A tyrosine on a strand of the target, the tail fiber assembly protein from Morganellaceae, marks a site that extends over neighboring strands, loops and helices. The binder is a 79-residue minibinder with two helices facing this surface. All structures and changes in binding here are predictions, with nothing measured.

Target sequence: MDYYYSATMNAFYPVSLKQNYIDAGSFPSDAIEVSLDLFLEFSRKNIGKTRGADENGLPVWISTPEPTQNELIESAKYKKQSLLKEISSSIDILQDAVNLGIATNDEIAVLNENKERRVLISRIDVSLAPNISWP

Starting binder: NKIKKKIKKILKKIQMFLFDLAQDIIYDIAKSEEKKRKKHHHHDDDDDDDEYINIAEQILKIILKLLKIIKKLLKILDQ

Computed backbone of the complex, before any changes:
Amino acid sequence: MDYYYSATMNAFYPVSLKQNYIDAGSFPSDAIEVSLDLFLEFSRKNIGKTRGADENGLPVWISTPEPTQNELIESAKYKKQSLLKEISSSIDILQDAVNLGIATNDEIAVLNENKERRVLISRIDVSLAPNISWP
Amino acid sequence: NKIKKKIKKILKKIQMFLFDLAQDIIYDIAKSEEKKRKKHHHHDDDDDDDEYINIAEQILKIILKLLKIIKKLLKILDQ
């Protein structure tokens, strides 16, 4: 099966499905035909690299761009919010088990550990990203 | 209009998801076809790879039809 590559979309398209993509309005005007071997090389995972397009419209490996400080902070904010939500849900369930008198000793220990972890997470200064130790 | 904006956002998220899923399926088909090409030197009467390729191609065609529908819906919402 032969493939098209589009530099503008940074994506591959099977030649046999060209009309299906056209019907969906998703076939780019800059598509060029490439070999199966080129498609497989640049569709695989390559640690530390990201696929880009060269000046001839062909795929090339480039180094993964470093995130900006603002992007690192925003990512840390999201992670902090996600961790607080998950740990609060766990605490609520474990606290219910304690309140109902059905908590095991292991559940009580996890409850106390999670309460401590929640406090530590809440105190994290995300402006220090990426130098953050997550509890 | 608030509801209209929310529906457009959801449709665009679905569109991106389906496009990415299609790219993953295309890669899997190509890997299966490459594996089958190499098997020409070793006779194998088990056609599990052919069945997978056929199912994956049908799923891919369905995904492309869904993308067509989403494009039409987004165009209607832009009127």
């Amino acid at each position: 099966m032969d493939y098209y590559y589009s530099a503008t979309m940074n994506a591959f398209y099977p030649v046999s499905l060209k009309q299906n993509y056209i019907d969906a309005g998703s076939f780019p005007s800059d598509a060029i035909e490439v070999s199966l071997d080129l498609f497989l090389e640049f569709s695989r995972k390559n640690i530390g690299k990201t696929r880009g397009a060269d000046e001839n419209g062909l795929p090339v490996w480039i180094s993964t761009p470093e995130p900006t400080q603002n992007e690192l902070i925003e990512s840390a904010k999201y992670k902090k919010q996600s961790l607080l939500k998950e740990i609060s849900s766990s605490i609520d369930i474990l606290q219910d088990a304690v309140n109902l008198g059905i908590a095991t000793n292991d559940e009580i220990a996890v409850l106390n550990e999670n309460k401590e972890r929640r406090v530590l997470i809440s105190r994290i200064d995300v402006s220090l990203a990426p130098n953050i130790s997550w509890p | 209009n608030k509801i209209k904006k929310k529906i457009k956002k959801i449709l665009k998220k679905i569109q991106m998801f389906l496009f990415d899923l299609a790219q993953d399926i295309i890669y899997d088909i190509a890997k299966s076809e490459e594996k089958k090409r190499k098997k020409h030197h070793h006779h194998d009467d088990d056609d599990d790879d052919d069945e997978y390729i056929n199912i994956a191609e049908q799923i891919l065609k369905i995904i492309l039809k869904l993308l067509k529908i989403i494009k039409k819906l987004l165009k209607i919402l832009d009127q």

At the start, the binder's first helix sets Ile26 and Ala30 against that tyrosine, the target's Tyr3, and against its Phe39. The second helix runs past the target's Leu17, Asn20 and Tyr21. Each step is compared with the running best, initially this design.

## Step 1: Lys5

Glutamate in place of Lys5 is annotated as affinity-neutral in the prediction. Neither side chain keeps contact with the target. Elsewhere, binder Arg37 gains contact with target Leu40, and binder Gln23 loses its hydrogen bond to the target's Phe12 backbone. The running best stays.

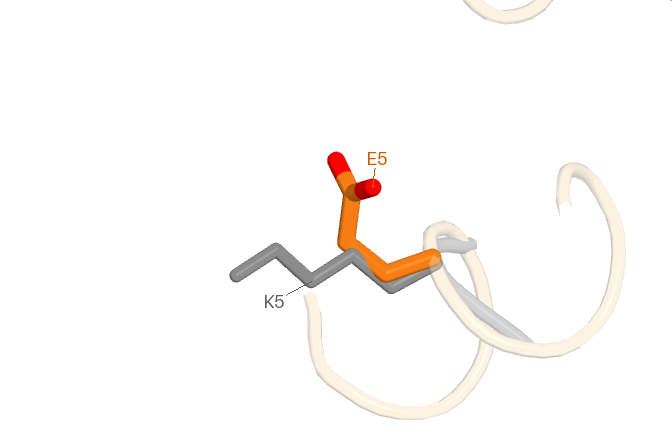
Glutamate (orange) in place of Lys5 (gray), with the old binder laid onto the new pose and no target residue (blue in close-ups) near enough to draw. Only one of the repeated predictions is pictured each time, with dashes for its possible hydrogen bonds; the discussion ignores those that don't recur across predictions.

## Step 2: Lys31 and Glu57

Under glutamine in place of Lys31 and aspartate in place of Glu57, the interface is expected to become neither stronger nor weaker. Position 31 trades a glancing contact with target Leu40 for equally faint ones with Ser43 and Arg44. Position 57 still grazes target Met1 and now Leu17 too. Both seem peripheral, and neither replacement is kept.

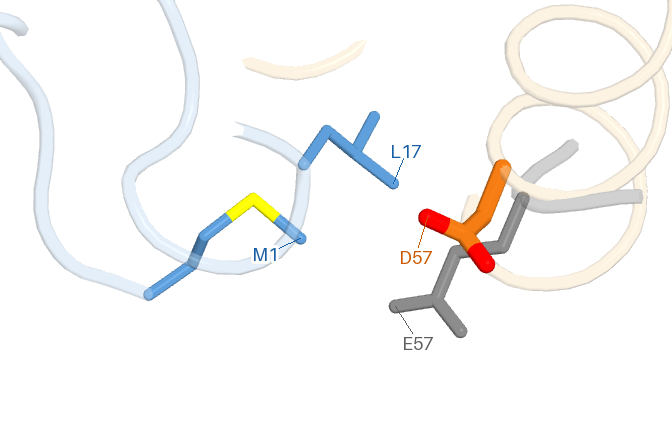
Aspartate in place of Glu57, with target Met1 and Leu17.

## Step 3: Glu57

Modeling suggests that, with glutamine in place of Glu57, the binder retains its affinity. The faint contact with target Met1 disappears along with the charge, so neither appears to contribute much. Glu57 stays.

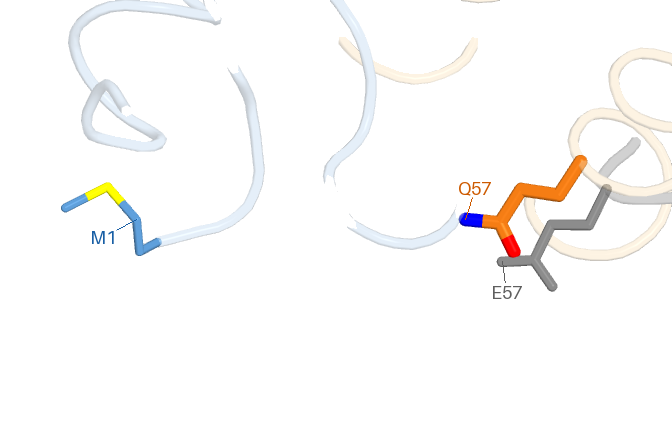
Glutamine in place of Glu57, with target Met1.

## Step 4: Arg37 and Lys61

Engineered into the running best, isoleucine in place of Arg37 and tryptophan in place of Lys61 loosen predicted binding. Arg37 forms a salt bridge with target Asp37, and Lys61 lies against target Leu17. The variant cannot be placed reliably, so its contacts are unknown. Isoleucine cannot pair with a carboxylate, and tryptophan may be too bulky, but either could be responsible. Both are dropped.

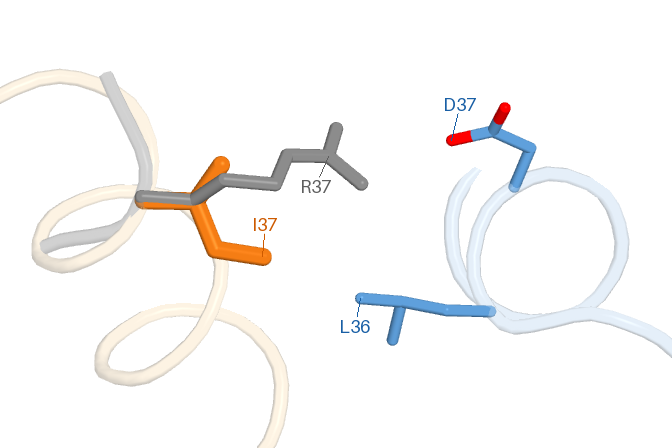
Isoleucine in place of Arg37, with target Leu36 and Asp37.

## Step 5: Ala30

With glycine introduced in place of Ala30, predicted affinity rises. The alanine rests against target Tyr3 and Phe39, whereas glycine only brushes these and Leu36 and Leu40. Binder Glu33 now touches target Met1 and hydrogen-bonds to Tyr3, and binder Gln23 reaches target Ala11. Binder Phe19 and Lys71 lose their packing against target Tyr13 and Gly25, respectively.

Glycine usually costs a helix some stability, but removing the methyl group may let this one settle closer to the target. This becomes the running best.

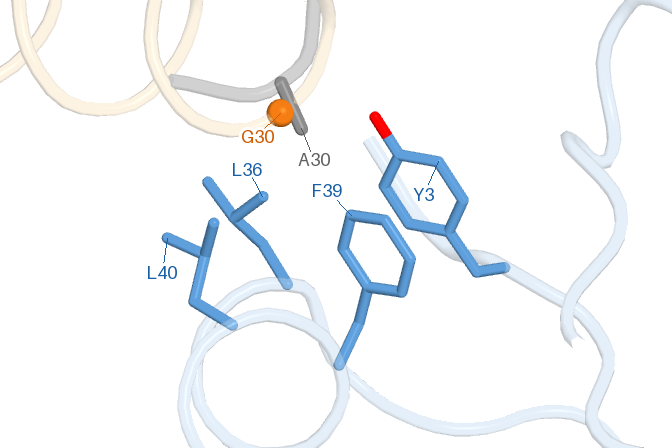
Glycine in place of Ala30, with target Tyr3, Leu36, Phe39 and Leu40.

## Step 6: Ile26

Phenylalanine in place of Ile26 is annotated as strongly affinity-reducing in the prediction. Isoleucine sits among the target's Tyr3, Pro14 and Phe39, and the variant yields no trustworthy complex. Both side chains are hydrophobic, so shape is the likely problem: a rigid ring may not fit where the smaller branched chain does. Ile26 stays.

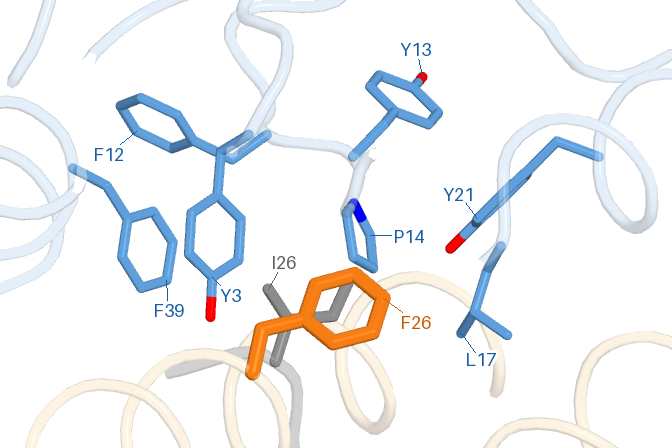
Phenylalanine in place of Ile26, with target residues including Tyr3, Pro14 and Phe39.

## Step 7: Glu34

Under lysine in place of Glu34, the interface is expected to become weaker. Lysine keeps the contact with target Leu40 and adds a salt bridge to target Asp37. However, binder Lys31 loses target Leu40, binder Glu33 loses target Leu36, and binder Glu57 loses a hydrogen bond to target Ser16. These losses may outweigh the new charge pair, especially as binder Arg37 already partners that aspartate. Glu34 stays.

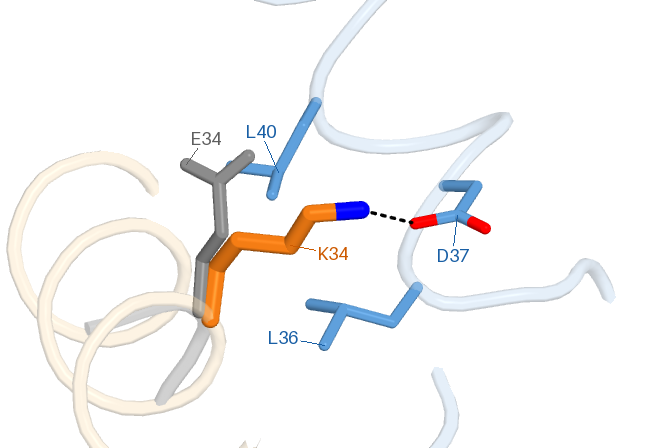
Lysine in place of Glu34, with target Leu36, Asp37 and Leu40.

## Step 8: Leu74

Modeling suggests that isoleucine in place of Leu74 leaves affinity intact. Neither isomer makes lasting contact with the target from this point on the second helix, and the replacement is not kept.

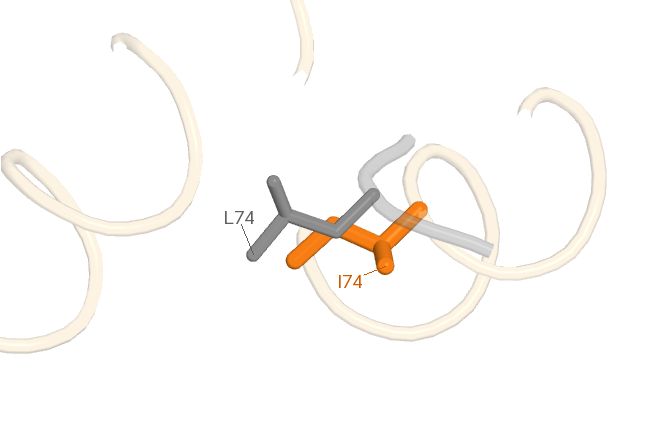
Isoleucine in place of Leu74, with no target residue near enough to draw.

## Step 9: Gln23 and Lys71

Built into the running best, lysine in place of Gln23 and glutamine in place of Lys71 greatly loosen predicted binding. Gln23 touches target Ala11 and hydrogen-bonds to the Phe12 backbone, while Lys71 hydrogen-bonds to the target's Gly25 backbone. The variant's placement is too uncertain to read. An amide can both donate and accept hydrogen bonds, which lysine cannot, but the two replacements' effects are inseparable here. Both are dropped.

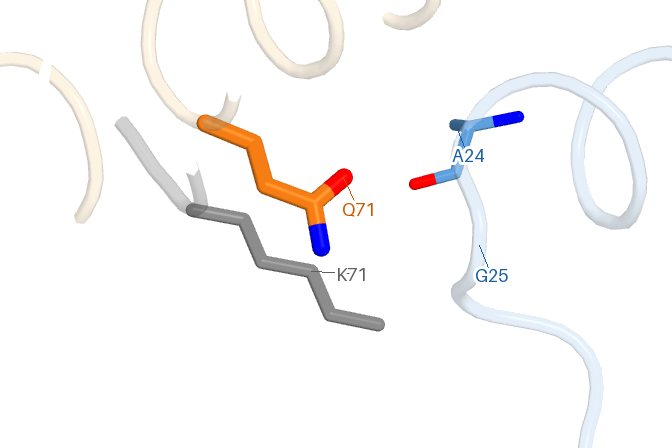
Glutamine in place of Lys71, with target Ala24 and Gly25.

## Step 10: Lys39

With serine introduced in place of the binder's Lys39, predicted affinity holds steady. Neither residue engages the target, and binder Glu33 loses contact with target Leu36 at no evident cost. The running best is unchanged.

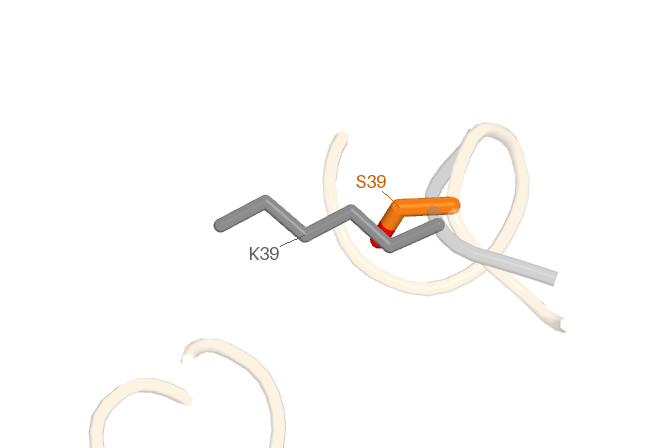
Serine in place of Lys39, with no target residue near enough to draw.

## Step 11: Lys61 and Leu64

Phenylalanine in place of Lys61, together with tyrosine in place of Leu64, is annotated as strongly affinity-reducing in the prediction. Lys61 lies along target Leu17 and Asn20, and Leu64 along Asn20 and Tyr21. No dependable complex emerges for the variant. Rings on adjacent turns may crowd this surface. Step 4 also put a ring at position 61, though neither step isolates it. Both replacements are dropped.

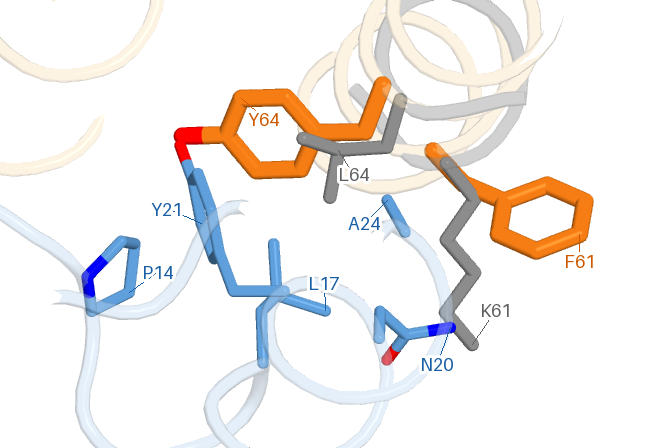
Phenylalanine in place of Lys61 and tyrosine in place of Leu64, laid onto the earlier design's pose, with target Pro14, Leu17, Asn20, Tyr21 and Ala24.

## Step 12: Tyr27

Under phenylalanine in place of Tyr27, the interface should be about as strong as before, by prediction. The ring still meets target Leu40, Ser43 and Arg44, and adds Phe39. The hydroxyl therefore seems dispensable, but removing it brings no clear gain, and Tyr27 stays.

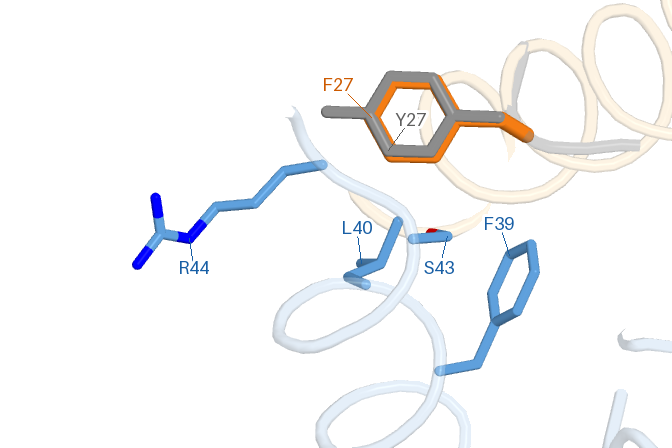
Phenylalanine in place of Tyr27, with target Phe39, Leu40, Ser43 and Arg44.

## Step 13: Lys71

Modeling suggests that, with glutamate in place of Lys71, the binder loses affinity. The hydrogen bond to the target's Gly25 backbone disappears, and nothing replaces it. Lysine can donate to a backbone carbonyl and glutamate cannot, which plausibly explains the loss. Glutamine in step 9 could still donate, but is shorter and uncharged. Lys71 stays.

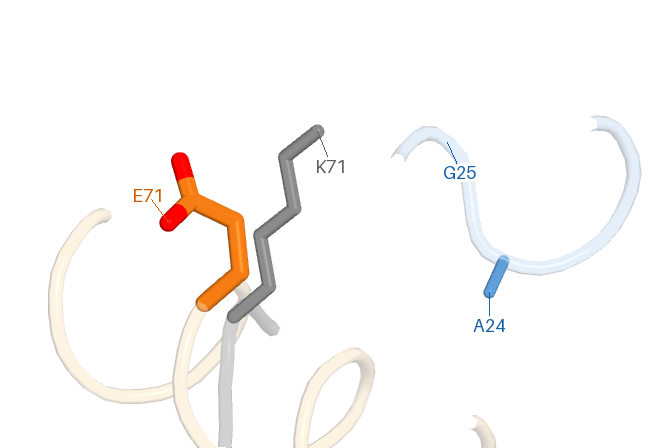
Glutamate in place of Lys71, with target Ala24 and Gly25.

## Step 14: Glu33 and Arg37

Engineered into the running best, tryptophan in place of Glu33 and lysine in place of Arg37 sharply loosen predicted binding. Tryptophan keeps the contact with target Met1 but gives up Leu36 and the hydrogen bond to Tyr3. Lysine, though positive, fails to hold the salt bridge with target Asp37, perhaps for lack of reach. Binder Phe19, Gln23 and Tyr27 also lose packing against target Met9, Ala11 and Arg44, respectively. The cost cannot be assigned to one replacement, and both are dropped.

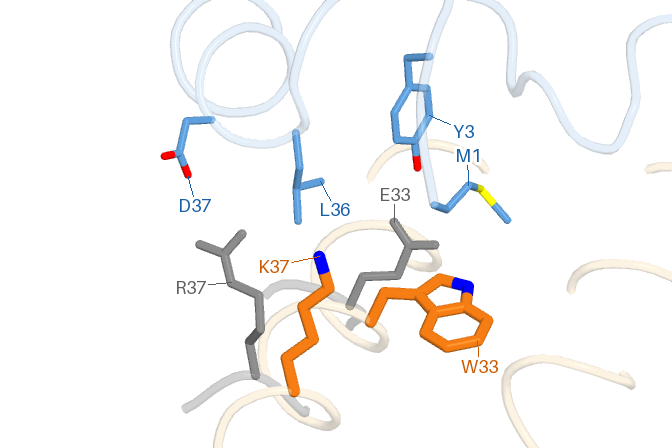
Tryptophan in place of Glu33 and lysine in place of Arg37, with target Met1, Tyr3, Leu36 and Asp37.

## Step 15: Asp28

With valine introduced in place of Asp28, predicted affinity rises. Neither side chain has a stable contact with the target, although binder Leu60 now meets target Pro14. The effect is presumably indirect, and the contacts do not explain it. Val28 joins Gly30 in the running best.

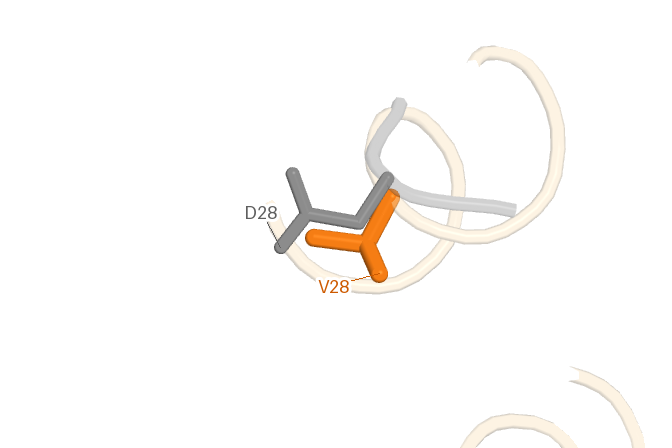
Valine in place of Asp28, with no target residue near enough to draw.

## Step 16: Glu33 and Leu64

Glutamine in place of Glu33, together with isoleucine in place of Leu64, is annotated as affinity-enhancing in the prediction. Glutamine keeps the hydrogen bond to target Tyr3 and the contact with Leu36, and now also lies against Tyr3. Isoleucine meets target Asn20 and Tyr21 as leucine did. A neutral amide may sit more comfortably beside these nonpolar groups, but neither replacement can be credited alone. Both are kept.

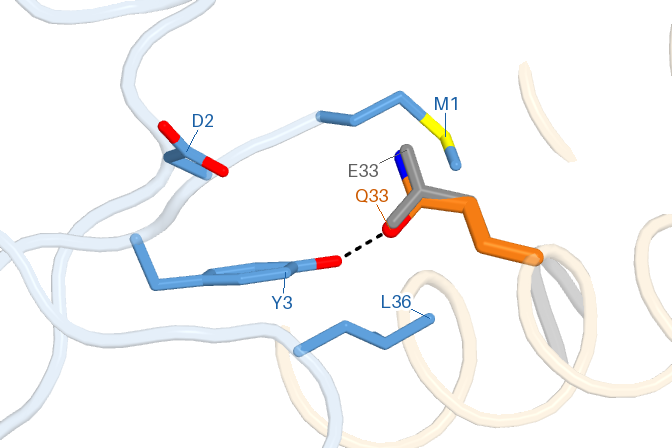
Glutamine in place of Glu33, with target Met1, Asp2, Tyr3 and Leu36.

## The final design

The best design overall carries Val28, Gly30, Gln33 and Ile64. It is predicted to bind far better than the start, with a confidently modeled interface.

Final binder: NKIKKKIKKILKKIQMFLFDLAQDIIYVIGKSQEKKRKKHHHHDDDDDDDEYINIAEQILKIIIKLLKIIKKLLKILDQ

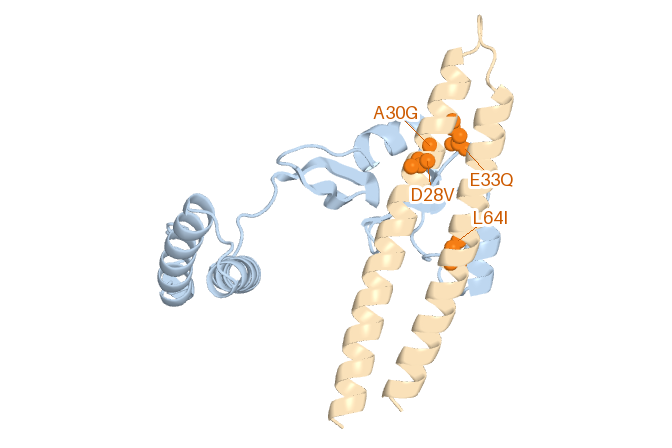
The final complex, with the target pale blue, the binder pale orange and the side chains that differ from the start as orange spheres.

The predictions favor a close fit around the target's Tyr3. On the binder, that means isoleucine at 26, glycine at 30, whose backbone hydrogen-bonds to Tyr3 in the final model, and a slim hydrogen-bonding side chain at 33. Either tyrosine or phenylalanine serves at 27, and valine is preferred to aspartate at 28 for unclear reasons. Phe19, never varied, covers target Met9 and Ala11.

The favored designs also keep the binder's polar anchors: Gln23 at the target's Phe12 backbone, Arg37 at its Asp37, and Lys71 at its Gly25 backbone. On the second helix, Leu60, Lys61 and an aliphatic residue at 64 cover target Pro14, Leu17, Asn20 and Tyr21.

The predictions argue against phenylalanine at 26, lysine at 34 and glutamate at 71. Aromatic residues at 33, 61 or 64, and replacements of Gln23 or Arg37, also look unfavorable, though these appear only in paired changes.